# Editing a nanobody against an HPr-family phosphocarrier from Desulfobulbus

A helical glutamine, able both to donate and to accept hydrogen bonds, lay at the centre of the site studied on this Desulfobulbus phosphocarrier. Hydrophobic helix residues and a β-strand lay beside it. Every structure and effect described here was predicted computationally, and binding was never measured.

Target: MKTCACDLVVGNRRGVHSRVATRLAGIAAEFGVVLSISRADETVDCSSILDVLALALVEGTNLTLRADGDRAEGALQAALVLLTSQDDS

Starting nanobody: QVQLVESGGGLVQAGGSLRLSCAASGSISDDYLNGWYRQAPGKQRDFLAVILNPRNTGYADSVKGRFTISRDNAKNTAYLQMNSLKVEDTAVYYCAARDISPTDYQYWGQGTQVTVSS

Structure prediction before any mutation:
Amino acid sequence: MKTCACDLVVGNRRGVHSRVATRLAGIAAEFGVVLSISRADETVDCSSILDVLALALVEGTNLTLRADGDRAEGALQAALVLLTSQDDS
Amino acid sequence: QVQLVESGGGLVQAGGSLRLSCAASGSISDDYLNGWYRQAPGKQRDFLAVILNPRNTGYADSVKGRFTISRDNAKNTAYLQMNSLKVEDTAVYYCAARDISPTDYQYWGQGTQVTVSS
Repeated sequence: MKTCACDLVVGNRRGVHSRVATRLAGIAAEFGVVLSISRADETVDCSSILDVLALALVEGTNLTLRADGDRAEGALQAALVLLTSQDDS
Repeated sequence: QVQLVESGGGLVQAGGSLRLSCAASGSISDDYLNGWYRQAPGKQRDFLAVILNPRNTGYADSVKGRFTISRDNAKNTAYLQMNSLKVEDTAVYYCAARDISPTDYQYWGQGTQVTVSS
């Protein structure tokens, strides 16, 4: 079992909107890992698109992303790239 | 093409510190991920740390708090500061660079040996 985490700043100009949240849930499913986002006192499971959207993560928000599973590194890097990209094209 | 050259490996006593460097050359964008990995004899290559910039960094739990990744963009060089080294940290350490463009290419260095003696 592998675990890793990263600190990142949301880079998407529109924040973590519905398309980004959907892609994030897709990464967790594809890699078979538990992905979670933490900001301040809140932690949500990224498999829940609605919980991620409820965080209202805007550009410039600091957060911690944690991945737990055998493919945690791959999931973490894919999610890091997704969340720090300035657009979602 | 991107070429990566690791340096700074060597022999160190347990409890000691080393700083590894990874100099990148070639056609690399301003937006790329640097990563550090290691492979001990008979084991799979393990992820250690990743950086996009100082505010976007990640670590494997096994090294968090002991290892620090950083990058000097002016020198196109990533670093891994390794403190409180243990015998089980003995491995070949590899630098990686991943272009975050649509091509999503990952480049590897040749590796540098780190040996921690008790």

Numbering is sequential along each chain rather than by an antibody scheme. Initially, the binder's CDR2 paired with the target's strand at Ala5 and Asp7, while binder Tyr37, Val50 and Arg98 met the target's Gln77. Each round edited the baseline, the best binder so far, and was compared with it.

## 1. V50Y + R55W

In CDR2, Val50 rested against the target's Gln77, while Arg55 touched its Val9 and hydrogen-bonded to its Asn62. The variant was predicted to bind far worse, and no reliable pose emerged. Tyrosine may have crowded the helix, or tryptophan may have replaced arginine poorly.

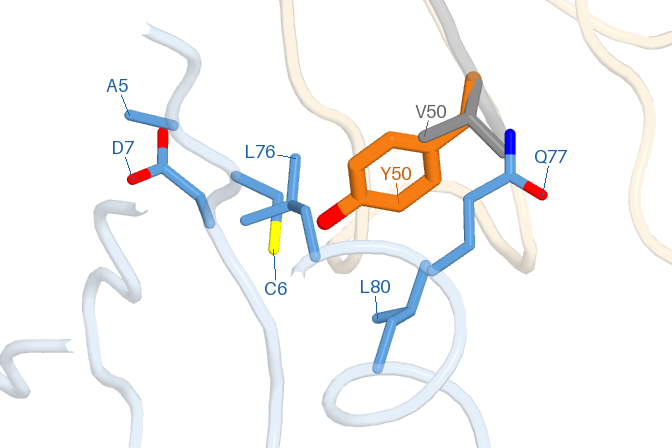
V50Y overlaid on the baseline pose near target Gln77 and Leu80, with the old side chain gray, the new one orange and target residues blue. Throughout, dashed lines are the polar contacts of just the one model drawn; a bond that most other predictions lack is treated as absent in the text.

## 2. G58D

Gly58, in CDR2, grazed the target's Ala5 and Cys6. Predicted binding was far worse, with no dependable pose. Aspartate probably forced a charge into a space too tight for it.

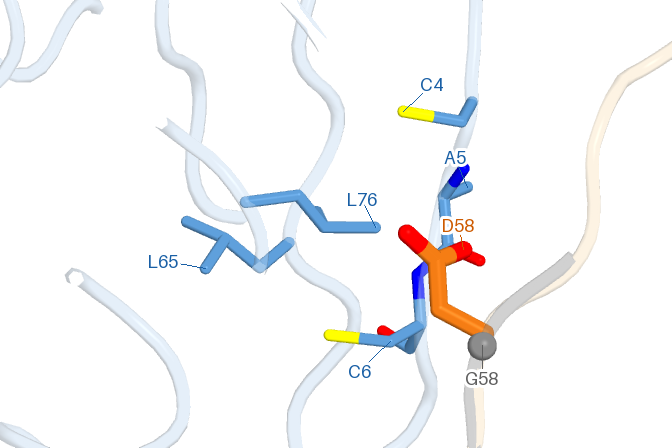
G58D overlaid on the baseline pose near target Ala5 and Cys6.

## 3. G58L

Leucine next replaced the same glycine beside the target's Ala5 and Cys6. This too was predicted to bind far worse and could not be placed with confidence. Since a neutral residue also fared badly, size or backbone geometry seemed a likelier obstacle than charge alone.

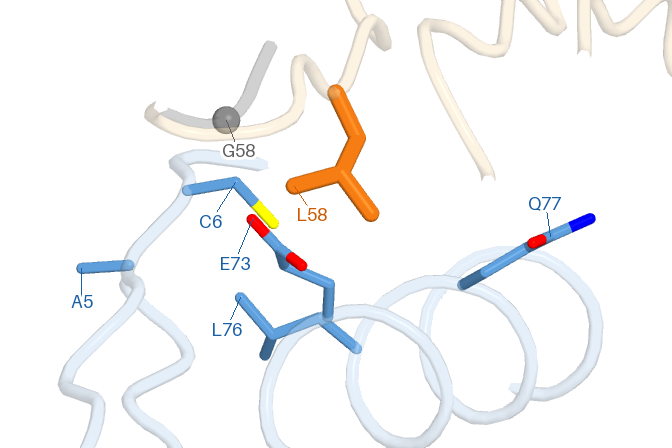
G58L with target Ala5, Cys6 and Gln77.

## 4. N56S + T57E

In CDR2, Asn56 touched the target's Leu8, Leu80 and Thr84 and hydrogen-bonded to its Val9 backbone; Thr57 paired with its Asp7 through the main chain. The variant was predicted to bind better and became the baseline.

Ser56 retained only the contact with target Leu8, and Glu57 preserved the pairing. Contacts therefore did not explain the gain, although a smaller residue at 56 may have let the strands settle together.

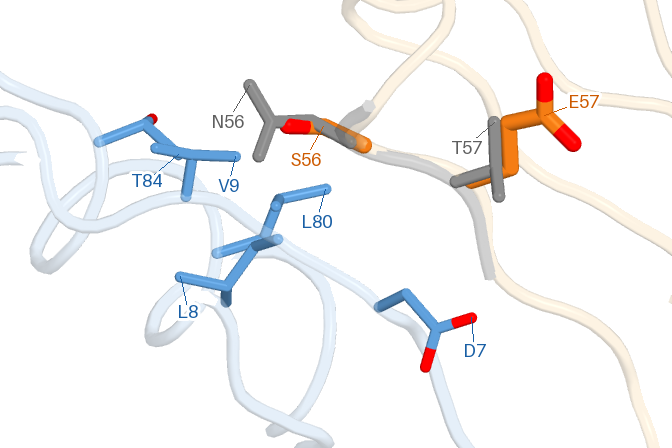
N56S + T57E with target Asp7, Leu8 and Val9.

## 5. S56T + E57D

Binder Ser56 lay against the target's Leu8, and Glu57 paired with its Asp7. These conservative edits were predicted to bind far worse, leaving the pose uncertain. Threonine's extra methyl group may have fitted badly, or aspartate, a poor strand former, may have disturbed the pairing.

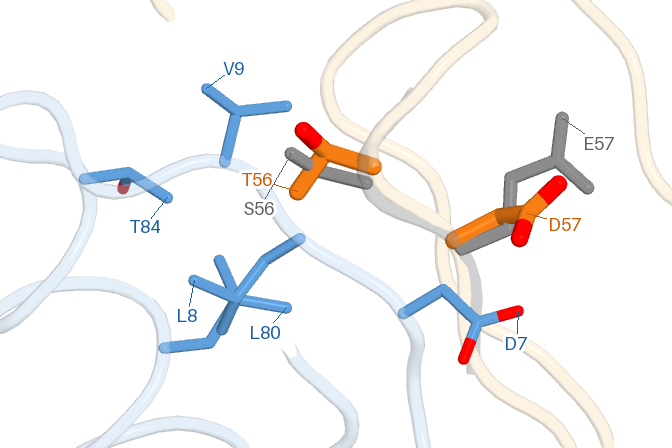
S56T + E57D with target Asp7, Leu8 and Val9.

## 6. R55K + S56V

Binder Arg55 and Ser56 contacted the target's Val9 and Leu8, respectively. The model predicted far worse binding and found no trustworthy arrangement. Branching at position 56 was again a suspect, but the lysine could also have been responsible.

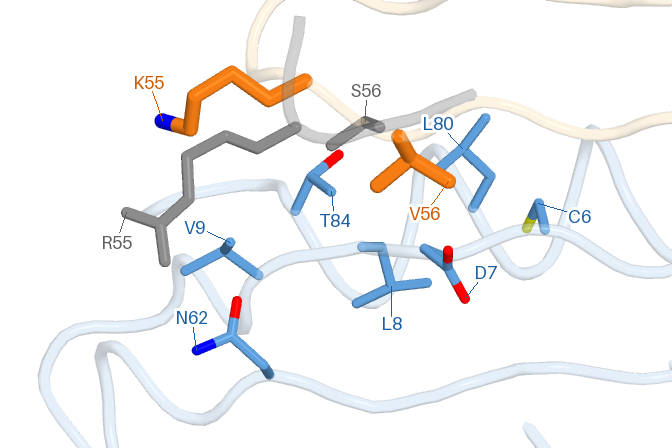
R55K + S56V overlaid on the baseline pose near target Leu8 and Val9.

## 7. L33M + V50Q

Leu33 of CDR1 and Val50 of CDR2 both leaned on the target's Gln77. The pair of edits was predicted to make binding far worse.

Met33 kept that contact, and Gln50 formed a hydrogen bond there. Binder Ser56 gained target Asp7 and Leu80, Arg55 moved from target Val9 to Thr84, and Leu52 lost target Thr84. The longer side chains had apparently displaced CDR2, at a cost the new bonds did not repay.

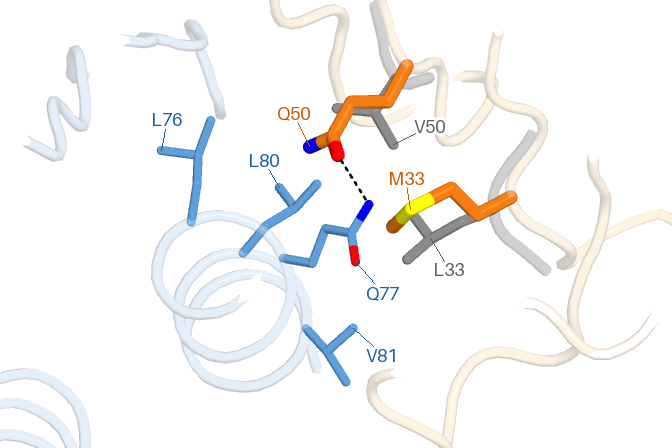
L33M + V50Q with target Gln77, Leu80 and Val81.

## 8. D104S

Asp104, in CDR3, had no persistent contact with the target. The variant was predicted to bind about as well, and the baseline was retained. Serine made no lasting contact either, suggesting that this charge mattered little.

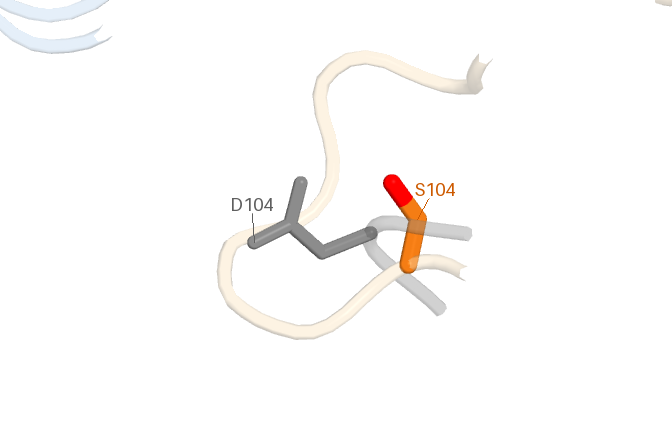
D104S, with no target residue near enough to be drawn.

## 9. R55V

Binder Arg55 lay against the target's Val9. With valine, the design was predicted to bind worse. The contact survived, so the loss was not explained by packing; arginine's reach, or its charge near the target's Asp7, may have helped.

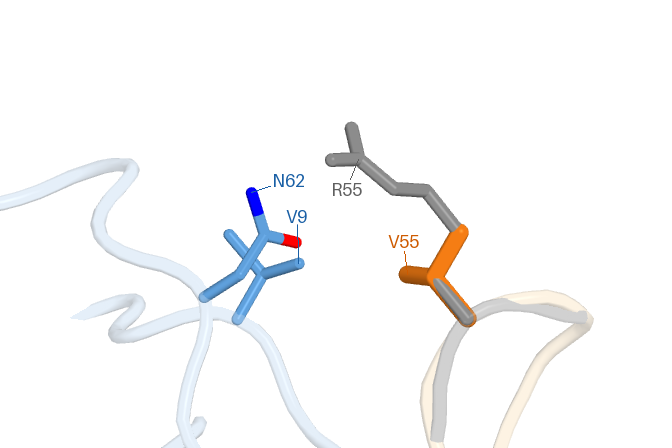
R55V with target Val9 and Asn62.

## 10. L33I + I100V

Binder Leu33 touched the target's Gln77, and Ile100 of CDR3 covered its Val81. Predicted binding became far worse. Both replacements only brushed target Val81, suggesting that the reshaped and shortened side chains no longer covered the helix adequately.

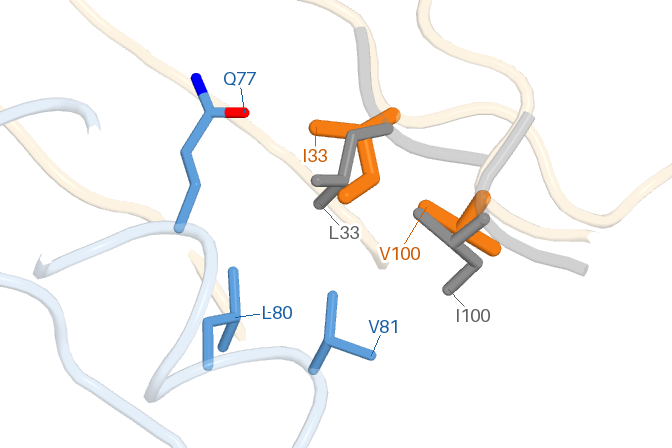
L33I + I100V with target Gln77, Leu80 and Val81.

## 11. G58L + Y59F

Binder Gly58 skimmed the target's Ala5 and Cys6, while Tyr59 made a backbone hydrogen bond with that alanine. The combination was predicted to bind far worse and lacked a credible pose. G58L alone had done likewise, so little could be inferred about the lost hydroxyl.

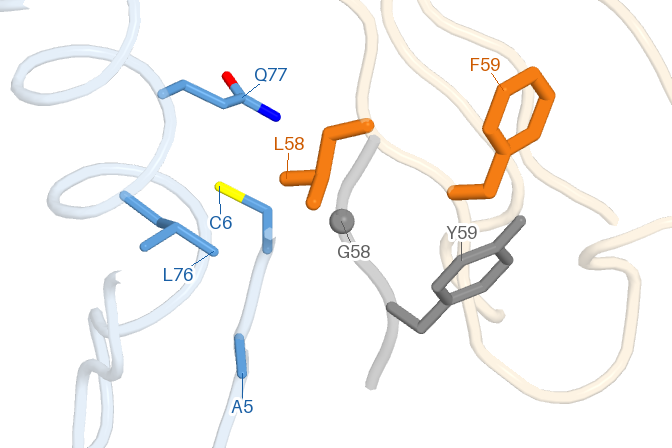
G58L + Y59F with target Ala5 and Cys6.

## 12. P102A

Pro102, in CDR3, made no lasting contact with the target. The alanine variant was predicted to bind better and was carried forward.

Ala102 also stayed clear of the target, but binder Tyr105 now lay against target Gln77 and hydrogen-bonded to it. Removing proline's backbone constraint probably allowed the loop to bring this tyrosine to the helix.

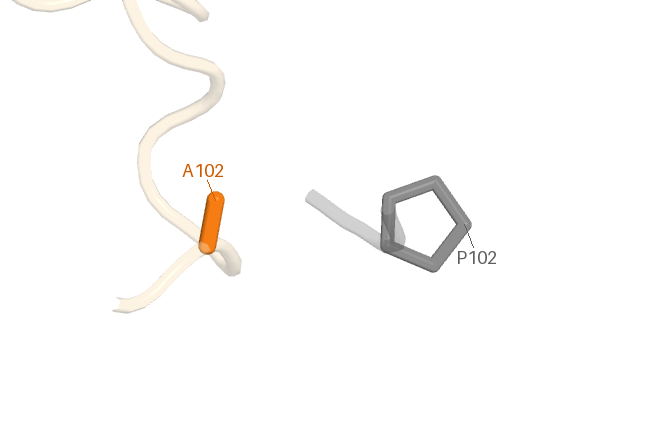
P102A, with the old binder overlaid on the new pose and no target residue near enough to be drawn.

## 13. L33H

Binder Leu33 now lightly touched the target's Gln77, Leu80 and Val81. Histidine was predicted to bind far worse, with no settled pose. A rigid, polar ring was probably ill suited to this largely hydrophobic patch.

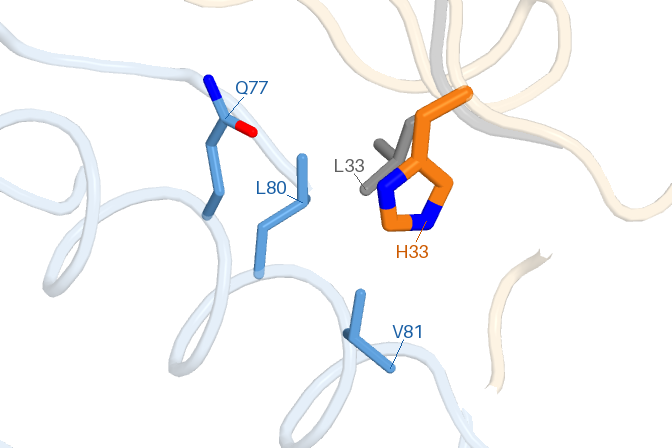
L33H overlaid on the baseline pose near target Gln77, Leu80 and Val81.

## 14. I100Q + Y105L

In CDR3, Ile100 brushed the target's Val81, and Tyr105 both touched and hydrogen-bonded to its Gln77. The prediction was for far worse binding, without a reliable pose. Leucine could not supply tyrosine's hydroxyl, and glutamine put a polar group near a hydrophobic one; either might have accounted for the loss.

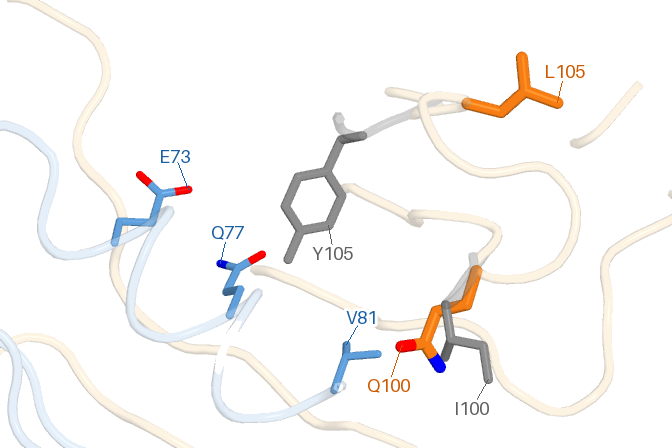
I100Q + Y105L overlaid on the baseline pose near target Gln77 and Val81.

## 15. E57G + Y59W

Binder Glu57 and Tyr59 made backbone hydrogen bonds with the target's Asp7 and Ala5, respectively. This variant was predicted to bind better and replaced the baseline.

Both bonds persisted, Trp59 spread across target Ala5, Cys6 and Asp7, and binder Ser56 gained a hydrogen bond to the target's Val9 backbone. The broad indole plausibly covered the strand more fully, while glycine may have made room or removed repulsion from target Asp7. Neither edit was tested alone.

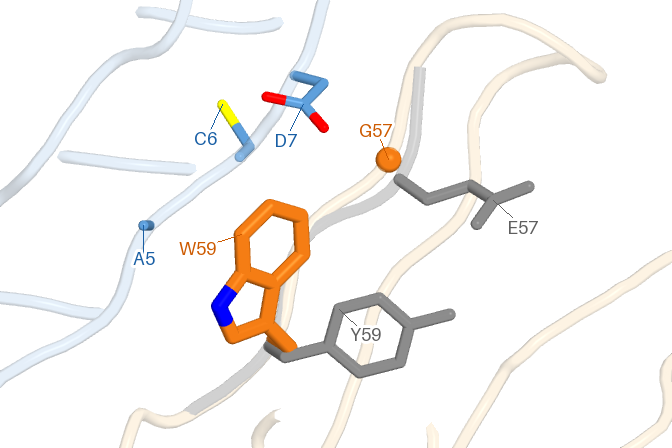
E57G + Y59W with target Ala5, Cys6 and Asp7.

## 16. R98L

Arg98, in CDR3, by now only grazed the target's Gln77 and Val81. Its replacement was predicted to bind worse. Leu98 made no sustained contact, binder Leu33 lost target Val81, and binder Val50 lost target Gln77. Arginine may therefore have helped position its neighbours.

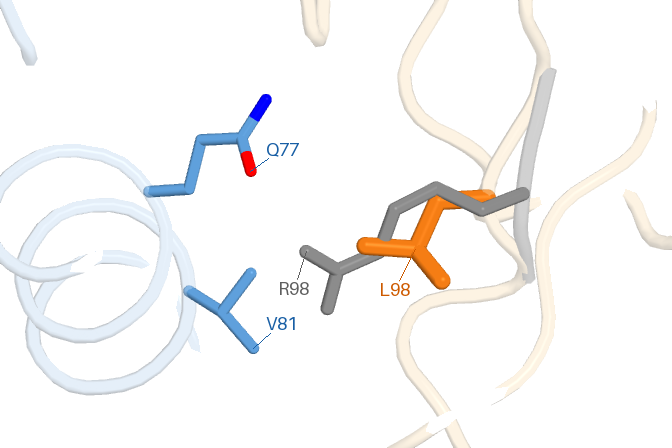
R98L with target Gln77 and Val81.

## 17. S56H + W59A

Binder Ser56 touched the target's Leu8 and bonded to its Val9 backbone, while Trp59 covered its Ala5 to Asp7. The design was predicted to bind far worse.

His56 kept the bond and reached target Leu8, Val9, Leu80 and Thr84, but Ala59 retained only its backbone bond. Binder Leu52 lost target Thr84, and Leu33 gained target Gln77. Crowding by histidine, loss of the indole, or both probably outweighed the added contacts.

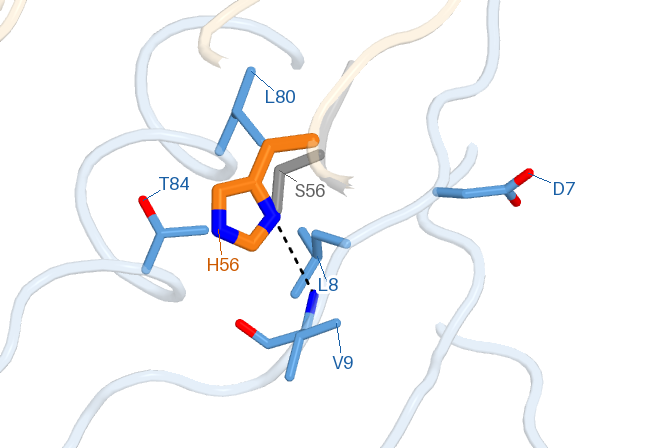
S56H with target Leu8, Val9, Leu80 and Thr84.

## 18. L33Y + G58D

Binder Leu33 rested on the target's Val81, and Gly58 lay just against its Ala5 and Cys6. Binding was predicted to be far worse, and the pose was unresolved. G58D had been damaging alone, so the tyrosine's effect remained unknown.

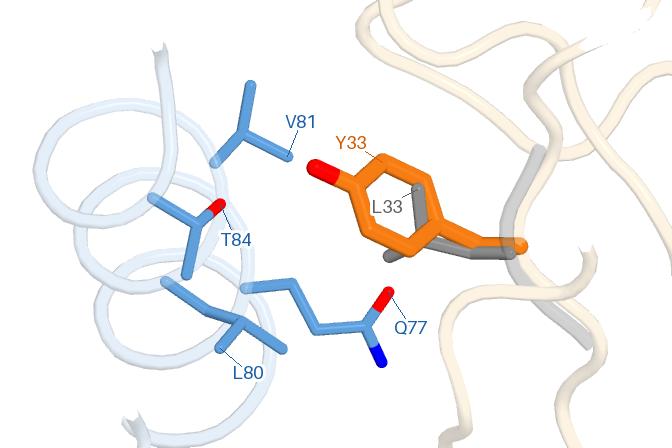
L33Y overlaid on the baseline pose near target Leu80 and Val81.

## 19. S56A

Binder Ser56 contacted the target's Leu8 and hydrogen-bonded to its Val9 backbone. Predicted binding was essentially unchanged, and serine was kept. Ala56 held the first contact without the bond, suggesting that small size mattered more than the hydroxyl.

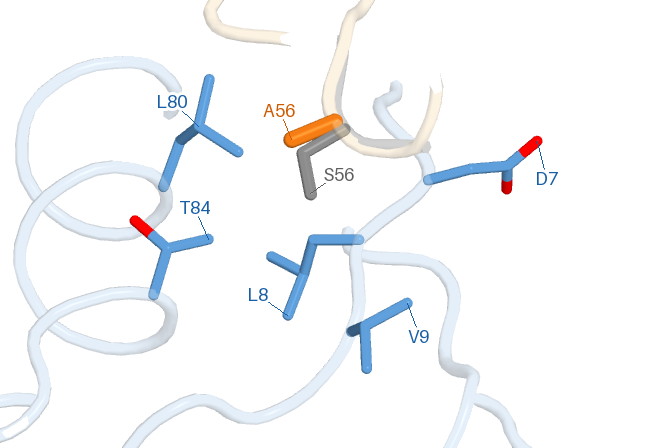
S56A with target Leu8 and Val9.

## The final design and the target's preferences

The best design came from round 15. It carried N56S + T57G + Y59W + P102A relative to the start and was predicted to bind far better, with a confidently modelled interface.

Final nanobody: QVQLVESGGGLVQAGGSLRLSCAASGSISDDYLNGWYRQAPGKQRDFLAVILNPRSGGWADSVKGRFTISRDNAKNTAYLQMNSLKVEDTAVYYCAARDISATDYQYWGQGTQVTVSS

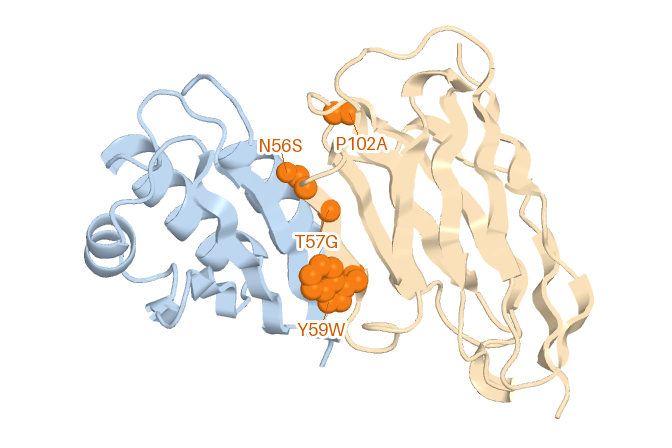
The final complex, with the target pale blue, the binder pale orange and side chains that differ from the start as orange spheres.

Along the target's strand, the predictions favored backbone pairing through binder positions 57 and 59, with serine or alanine at 56 and glycine at 58. Tryptophan at 59 was favored together with glycine at 57, and arginine was preferred to valine at 55.

Along the target's helix, they favored hydrophobic cover from binder Leu33 and Ile100 on Val81, Val50 on Gln77 and Leu52 on Thr84. Binder Tyr105 hydrogen-bonded to target Gln77 once alanine replaced proline at 102, and Arg98 seemed to play a supporting role. The framework contributed too, though it was never edited: Tyr37 bonded to target Glu73 and Gln77, Phe47 touched target Cys4 and Glu73, and Asp61 paired with target Thr3 and formed a salt bridge with target Arg66.

The predictions argued against aspartate or leucine at binder position 58 and histidine at 33. Larger residues at 50, branched or bulky ones at 56 and substitutes for Ile100 also fared poorly, although only in paired edits. Overall, close fit was favored over simply adding contacts.